Substitutions in a nanobody against an OmpR family response regulator

The target was a DNA-binding response regulator of the OmpR family from Sphingobacteriaceae, possibly just one domain of it: MKRILVIEDDQDIADIVEYALTEKYMVQTQTDNNLILNSIENFTPDLIMLDNQLGQKNAPEIIKQIKSVDAYKNIPFVLFSGHHDIKRIAIEIDADAYLAKPFSLVDLYSCIDLVLTDCA

The starting nanobody, numbered sequentially along its chain, was: QVQLQESGGGTVQPGGSLKLSCSAAPETFSSLDIVGWFRQAPGQEREFVAGIDLDDDDTYYADSVKGRFTISRDNAMNAVYLQMNSVKAEDTAVYYCAAIKREDPPYGGRGWKYWGQGTQVTVSS

A model of the two together, with the target as the first chain:
């Protein structure tokens, strides 16, 4: 069963995404930017979902932090955001996919499955 | 399978200019959403340089190259170009053409899945 880490500082959004994904995946959420590397070490995710806006930090900063650790730099990630520039951000940080808010459950599952299959 | 072919690499003096080319077969090129360039210097992580959206010609540039590099395309030649002007020693790297395939799903798109073999650019006196 594939393991999905959802990095999202809004607990309500994190809970909704977790609830949507737990039927098919093992899911953990992280809402505290300071604990992201601890979550990756402890959960060993197969894929990271990353909200673009995480309090005082944004996705480029978080991804740079994750990729600075050799053991984590190849974990695929999906950017999700309501930001109108989500495509530019995903392009520039080499995201494996992006998912614009609002999104359906079908789109969420399709996106996750596609990225996991591409890495197989 | 998408195959991207880079050309135009070589040695250039600081302050000089160089033009890189990336091409693919016509049917392949029509299937691409974004074509762009990454670069990797020895001991460094690969970094984004520039990209062009083939639907609306929107361009994207890393801050380190803005104002010096220009990305463009030629639909008749099925090619994308990177014009490198005012080059610096820090621009020395292997440059990779890369592409994102056009997707029609509602979730936006896939990442950079197609990569060329790389072409060396060396900025030296």
């Amino acid at each position: 069963m594939k393991r999905i880490l959802v990095i999202e500082d809004d607990q309500d959004i994190a809970d909704i995404v977790e609830y949507a994904l737990t039927e098919k995946y093992m899911v953990q959420t992280q809402t505290d930017n300071n604990l992201i590397l601890n979550s990756i070490e402890n959960f060993t995710p197969d894929l990271i979902m990353l909200d673009n806006q995480l309090g005082q930090k944004n996705a480029p900063e978080i991804i740079k932090q994750i990729k600075s650790v050799d053991a984590y730099k190849n974990i695929p990630f999906v950017l999700f955001s309501g930001h109108h520039d989500i495509k530019r951000i995903a392009i520039e940080i080499d995201a494996d996919a992006y998912l614009a808010k609002p999104f359906s459950l079908v789109d969420l599952y399709s996106c996750i499955d596609l990225v996991l299959t591409d890495c197989a | 399978q998408v195959q991207l072919q880079e050309s135009g690499g070589g040695t250039v003096q600081p302050g000089g200019s160089l033009k890189l080319s990336c091409s693919a077969a016509p049917e392949t090129f029509s299937s691409l959403d974004i074509v762009g360039w990454f670069r990797q210097a020895p001991g460094q992580e690969r970094e984004f340089v520039a990209g062009i959206d083939l639907d609306d010609d929107d361009t994207y540039y890393a801050d380190s190259v803005k104002g010096r590099f220009t990305i463009s395309r030629d639909n008749a030649m099925n090619a994308v170009y990177l014009q490198m002007n005012s080059v610096k020693a820090e621009d020395t790297a292997v440059y990779y053409c890369a592409a994102i395939k056009r997707e029609d799903p509602p979730y936006g798109g896939r990442g950079w899945k197609y990569w060329g073999q790389g072409t060396q650019v060396t900025v030296s006196s």

All structures here were modeled, and every effect on binding is a prediction drawn from them.

The first candidate, I34D+G111S, was far inferior to the starting design by the score. In CDR1, I34 had rested against target K87 and I91, while G111 in CDR3 had made a backbone hydrogen bond with target D96. The variant could not be placed reliably. Putting a carboxylate against an isoleucine may have been costly, though the serine could share the blame.

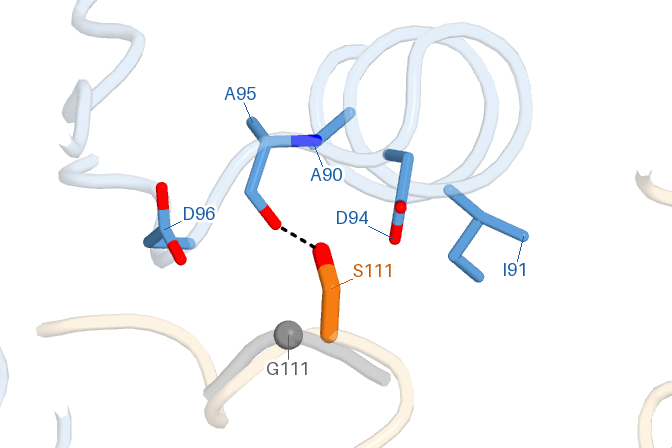
G111S near target I91, D94 and D96, with the old side chain gray, the new one orange and target residues blue. The close-ups each come from a single predicted structure, whose polar contacts are dashed; the text follows the consensus of the predictions, so the two can differ.

I100W+Y107V+K113H, all in CDR3, was inferior by the score. W100 reached target A90, I91 and Y98, where isoleucine had only grazed I91. V107 kept target C111 and added L114, but gave up L99 and S110, and H113 lost the lysine's salt bridge to target D96. The smaller side chain and weaker charge plausibly outweighed the tryptophan's gains.

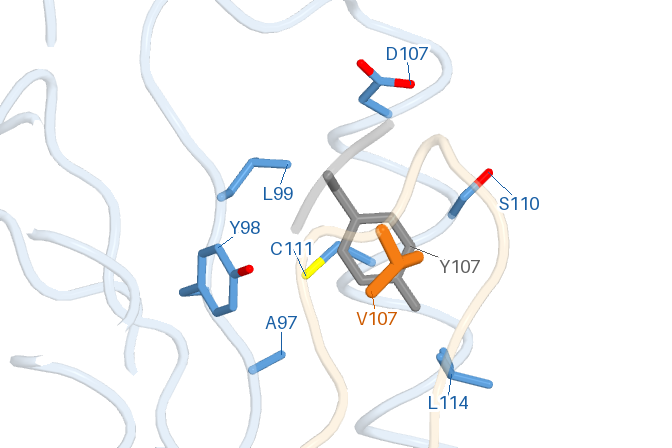
Y107V beside target L99, S110, C111 and L114.

Next came I34F+G108D, which scored as inferior to the incumbent, still the starting design. F34 touched the same target residues as isoleucine, K87 and I91. D108 leaned on target Y98, which glycine had hardly reached, while binder Y107 lost target L99. The added bulk at 108 may have displaced its neighbor.

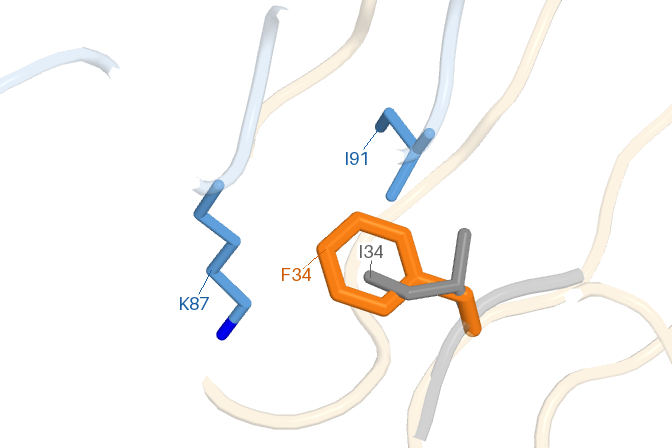
I34F with target K87 and I91.

By the score, P106I+G108S was also inferior. Binder P106 had lain against target D107, and isoleucine almost lost that contact, while S108 met target Y98. CDR2 gained contacts with target R88 and E92, so the contacts alone do not explain the decline.

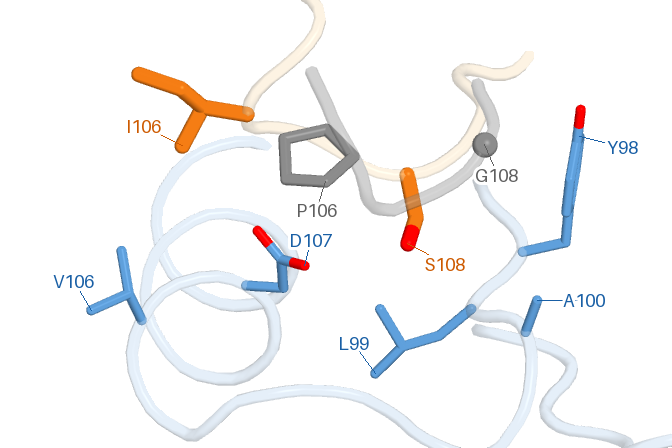
P106I+G108S near target Y98, L99 and D107.

G109N+R110L proved superior by the score and became the incumbent. The arginine had lain along target L114 and paired with D118. Leucine instead settled among target A90, I91, A97 and Y98, a largely nonpolar patch suited to it, and took over the backbone bond to target D96 from binder G111. N109 moved onto target L114, leaving the backbone bond with Y98 to binder G108.

The loop had apparently slipped by one residue, and binder W112 lost its hold on target I91. Elsewhere, binder E45 and D58 gained salt bridges to target K73 and R88, respectively.

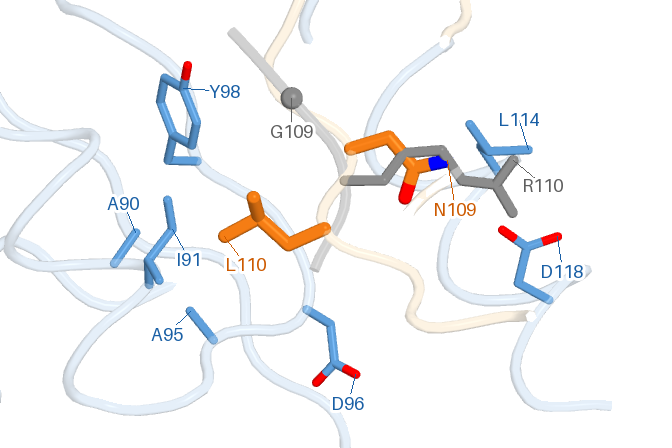
G109N+R110L among target A90, I91, D96, Y98, L114 and D118.

Against this incumbent, D53N+G108F+L110K was far inferior by the score. In CDR2, neutral N53 lost the salt bridge to target K87, although binder D33 picked one up. F108 lost the backbone bond to target Y98. K110 kept its bond to target D96 but left the nonpolar patch for D118, and that new ion pair probably repaid little of the lost burial.

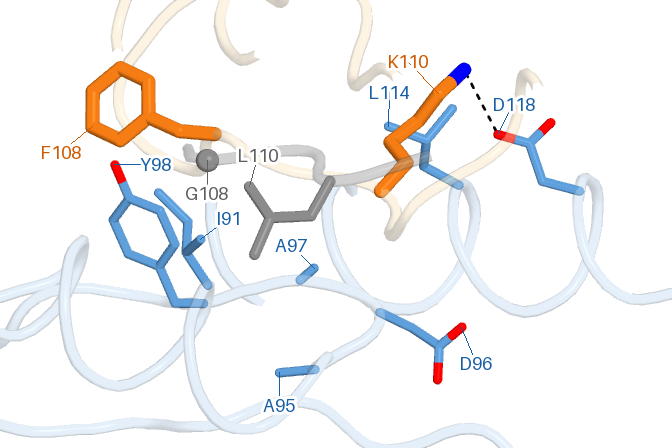
G108F+L110K near target I91, D96, Y98 and D118.

The score put Y60H+Y107W+G108S far below the incumbent, and no dependable complex emerged. Y60 in CDR2 had covered target R88, I91 and E92. Binder Y107 had touched target L99, S110, C111 and L114 and hydrogen bonded to the S110 backbone, while G108 held target Y98. With all three changed, no single culprit could be identified.

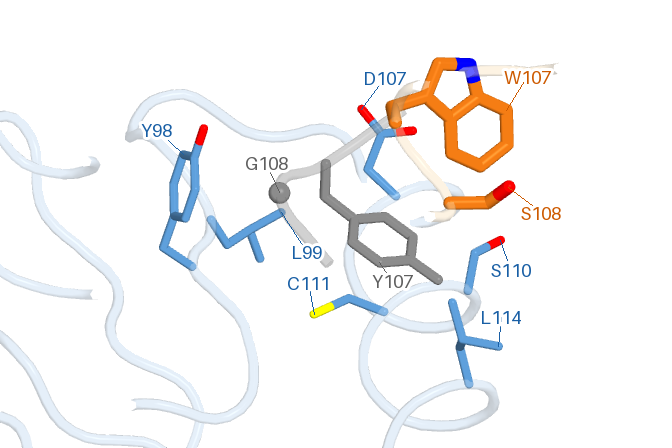
Y107W+G108S laid onto the earlier design's pose, near target Y98, L99, S110 and C111.

D53Q+Y60H+K113R was likewise far inferior, with its placement left uncertain. Arginine retained the charge with which binder K113 now paired with target D118. Suspicion therefore fell more on CDR2, where glutamine removed the charge facing target K87 and histidine offered a smaller, more polar ring to target I91.

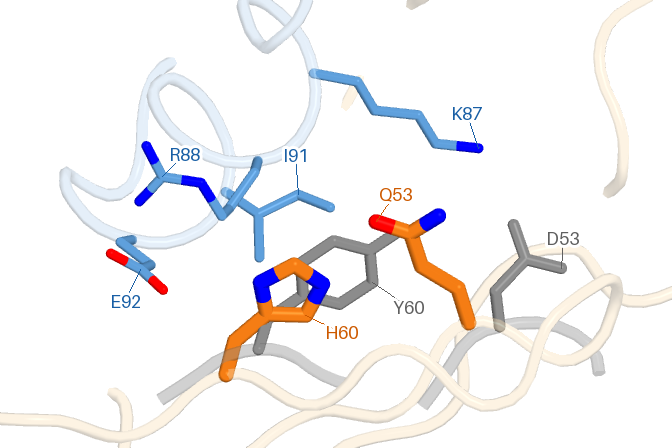
D53Q+Y60H beside target K87, R88, I91 and E92.

D33Y+G111F+K113R came out superior by the score and was carried forward. Binder D33 had had no persistent partner, whereas Y33 hydrogen bonded to target K87. G111 had only brushed target D96, but F111 spread over target L114, V115 and D118. R113 preserved the salt bridge to D118, and binder Y107 loosened its grip. Covering hydrophobic helix surface with a ring is an attractive explanation, although that substitution was not tested alone.

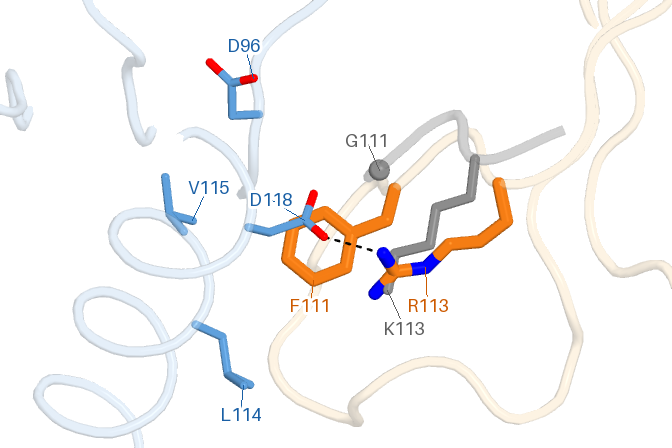
G111F+K113R with target D96, L114, V115 and D118.

With D53Y+Y107L, the candidate was far inferior by the score and yielded no trustworthy arrangement. Binder Y107 had by then only skimmed target Y98 and L114, so losing the D53 salt bridge to target K87 seemed the likelier cause. Still, the tyrosine may have helped shape CDR3.

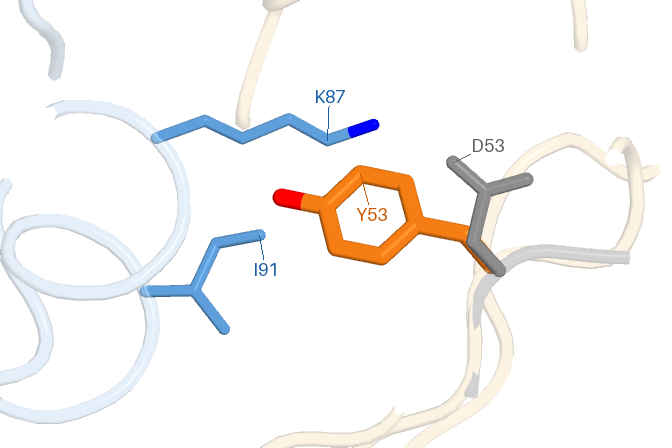
D53Y laid onto the earlier design's pose, beside target K87 and I91.

L110K+F111L also scored as far inferior. K110 withdrew from the nonpolar patch and scarcely reached target D96 and C119, while L111 moved from the target's L114 helix to A97 and Y98. The pose shifted, breaking the binder's G108 backbone bond and its K66 and R113 salt bridges to target E92 and D118. The loop seemed to rearrange to put a leucine back near the vacated site.

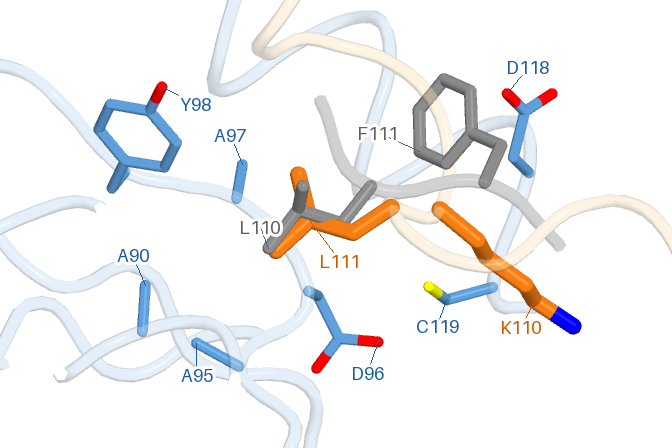
L110K+F111L near target D96, A97, Y98, D118 and C119.

G108Y+N109D was about level with the incumbent by the score and was not kept. Y108 retained the backbone bond to target Y98 and added contacts with target L99, S110 and C111. D109, however, left target L114 and sat near the like charge of D118. Binder F111 lost target L114 and V115, and R113 lost its salt bridge. Gains and losses may have canceled.

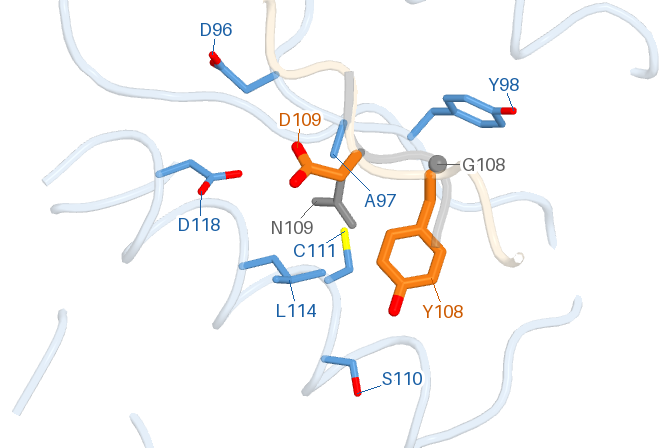
G108Y+N109D among target Y98, S110, C111, L114 and D118.

Y60T+G108Y was inferior by the score. Y108 again kept its backbone bond, this time also hydrogen bonding to the backbone of target D107 and C111. T60 touched the same residues as tyrosine, but binder Y61 lost its backbone bond to target E92, and binder D63 came close to that same acid. Since Y108 had appeared in a level candidate, the smaller side chain at 60 was the more plausible liability.

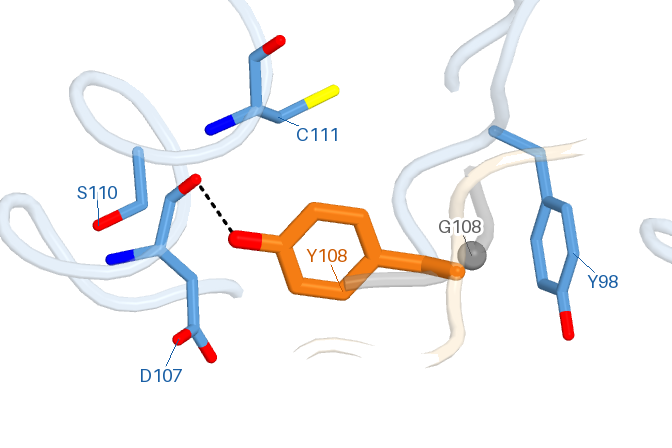
G108Y with target Y98, D107, S110 and C111.

By the score, D57G+N109F+L110R was far inferior. Binder position 57 had no lasting contact before or after. F109 left target L114 and only grazed Y98, R110 found no stable partner, and binder G108 lost its backbone bond. As with lysine, a charged side chain at 110 appeared unable to take leucine's place in the patch.

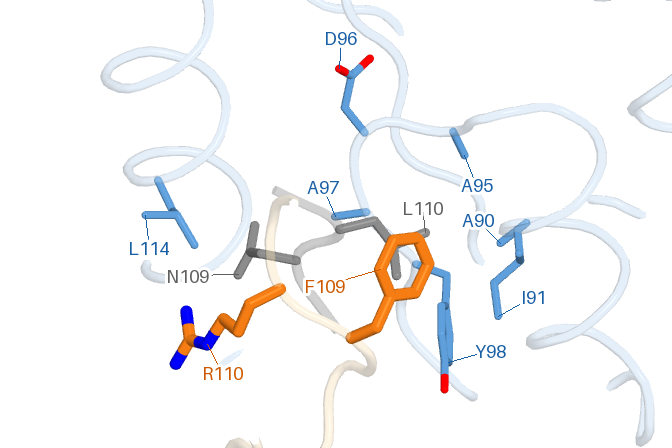
N109F+L110R near target A90, I91, Y98 and L114.

Y60Q+Y107K+L110V was far inferior too, and its position on the target remained unresolved. Glutamine removed the ring over target I91, lysine put a charge where tyrosine had skimmed target Y98 and L114, and valine shortened the side chain in the nonpolar patch. Any of these could have contributed.

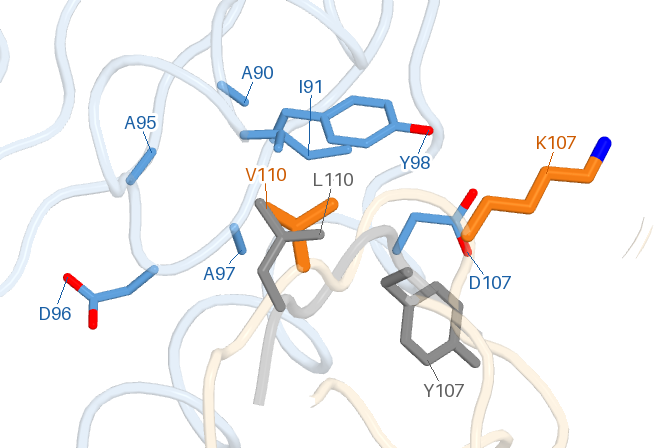
Y107K+L110V near target I91, A97, Y98 and D107.

P105D+P106L was superior by the score and replaced the incumbent. Binder P105 had rested on target L114, yet D105 made no consistent contact. L106 just brushed L114, where proline had had no steady partner. These contacts do not account for the gain, though removing two prolines may have let CDR3 settle more comfortably.

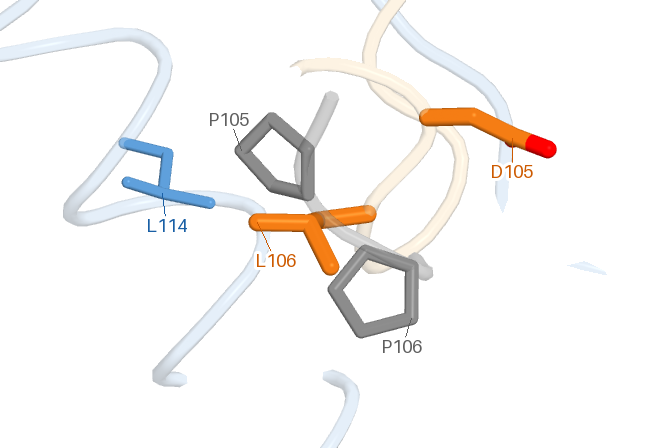
P105D+P106L beside target L114.

That candidate was the best overall, far superior to the start by the score and with a confidently predicted interface. It carried D33Y+P105D+P106L+G109N+R110L+G111F+K113R, giving the sequence: QVQLQESGGGTVQPGGSLKLSCSAAPETFSSLYIVGWFRQAPGQEREFVAGIDLDDDDTYYADSVKGRFTISRDNAMNAVYLQMNSVKAEDTAVYYCAAIKREDDLYGNLFWRYWGQGTQVTVSS

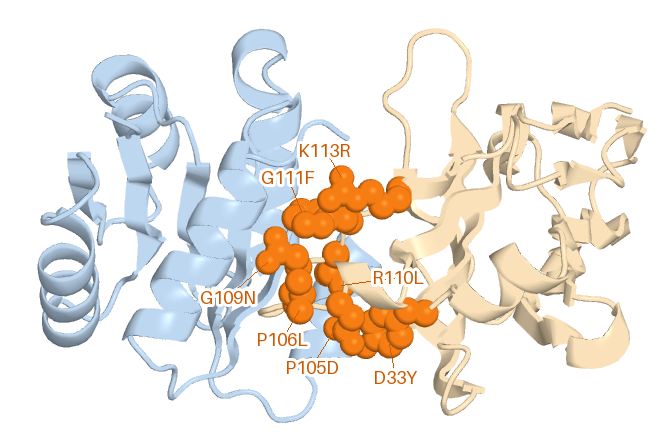
The final complex, with the target pale blue, the binder pale orange and side chains that differ from the start as orange spheres.

Although the substitutions always came in groups, the predictions favored a consistent pattern. CDR3 did best with leucine at 110 against target A90, I91, A97 and Y98, phenylalanine at 111 over target L114 and V115, and a positive residue at 113 facing target D118. Backbone bonds from binder 108 and 110 to target Y98 and D96 held the loop along the target's strand edge. Neutral N109 lay against target L114, and Y107 against target D107, S110 and C111.

Around the target's K87 to E92 stretch, the models favored an acid at binder 53 and a hydrogen-bonding tyrosine at 33 for K87, an acid at 58 for R88, and the rings of F48 and Y60 over I91. Framework residues E45 and K66 supplied opposite charges to target K73 and E92.

The predictions argued against a positive charge at binder 110, removing the charge at 53, and probably placing an acid near target D118. Every candidate that replaced I34, Y60 or Y107 also fared worse, so those residues are best retained until tested singly.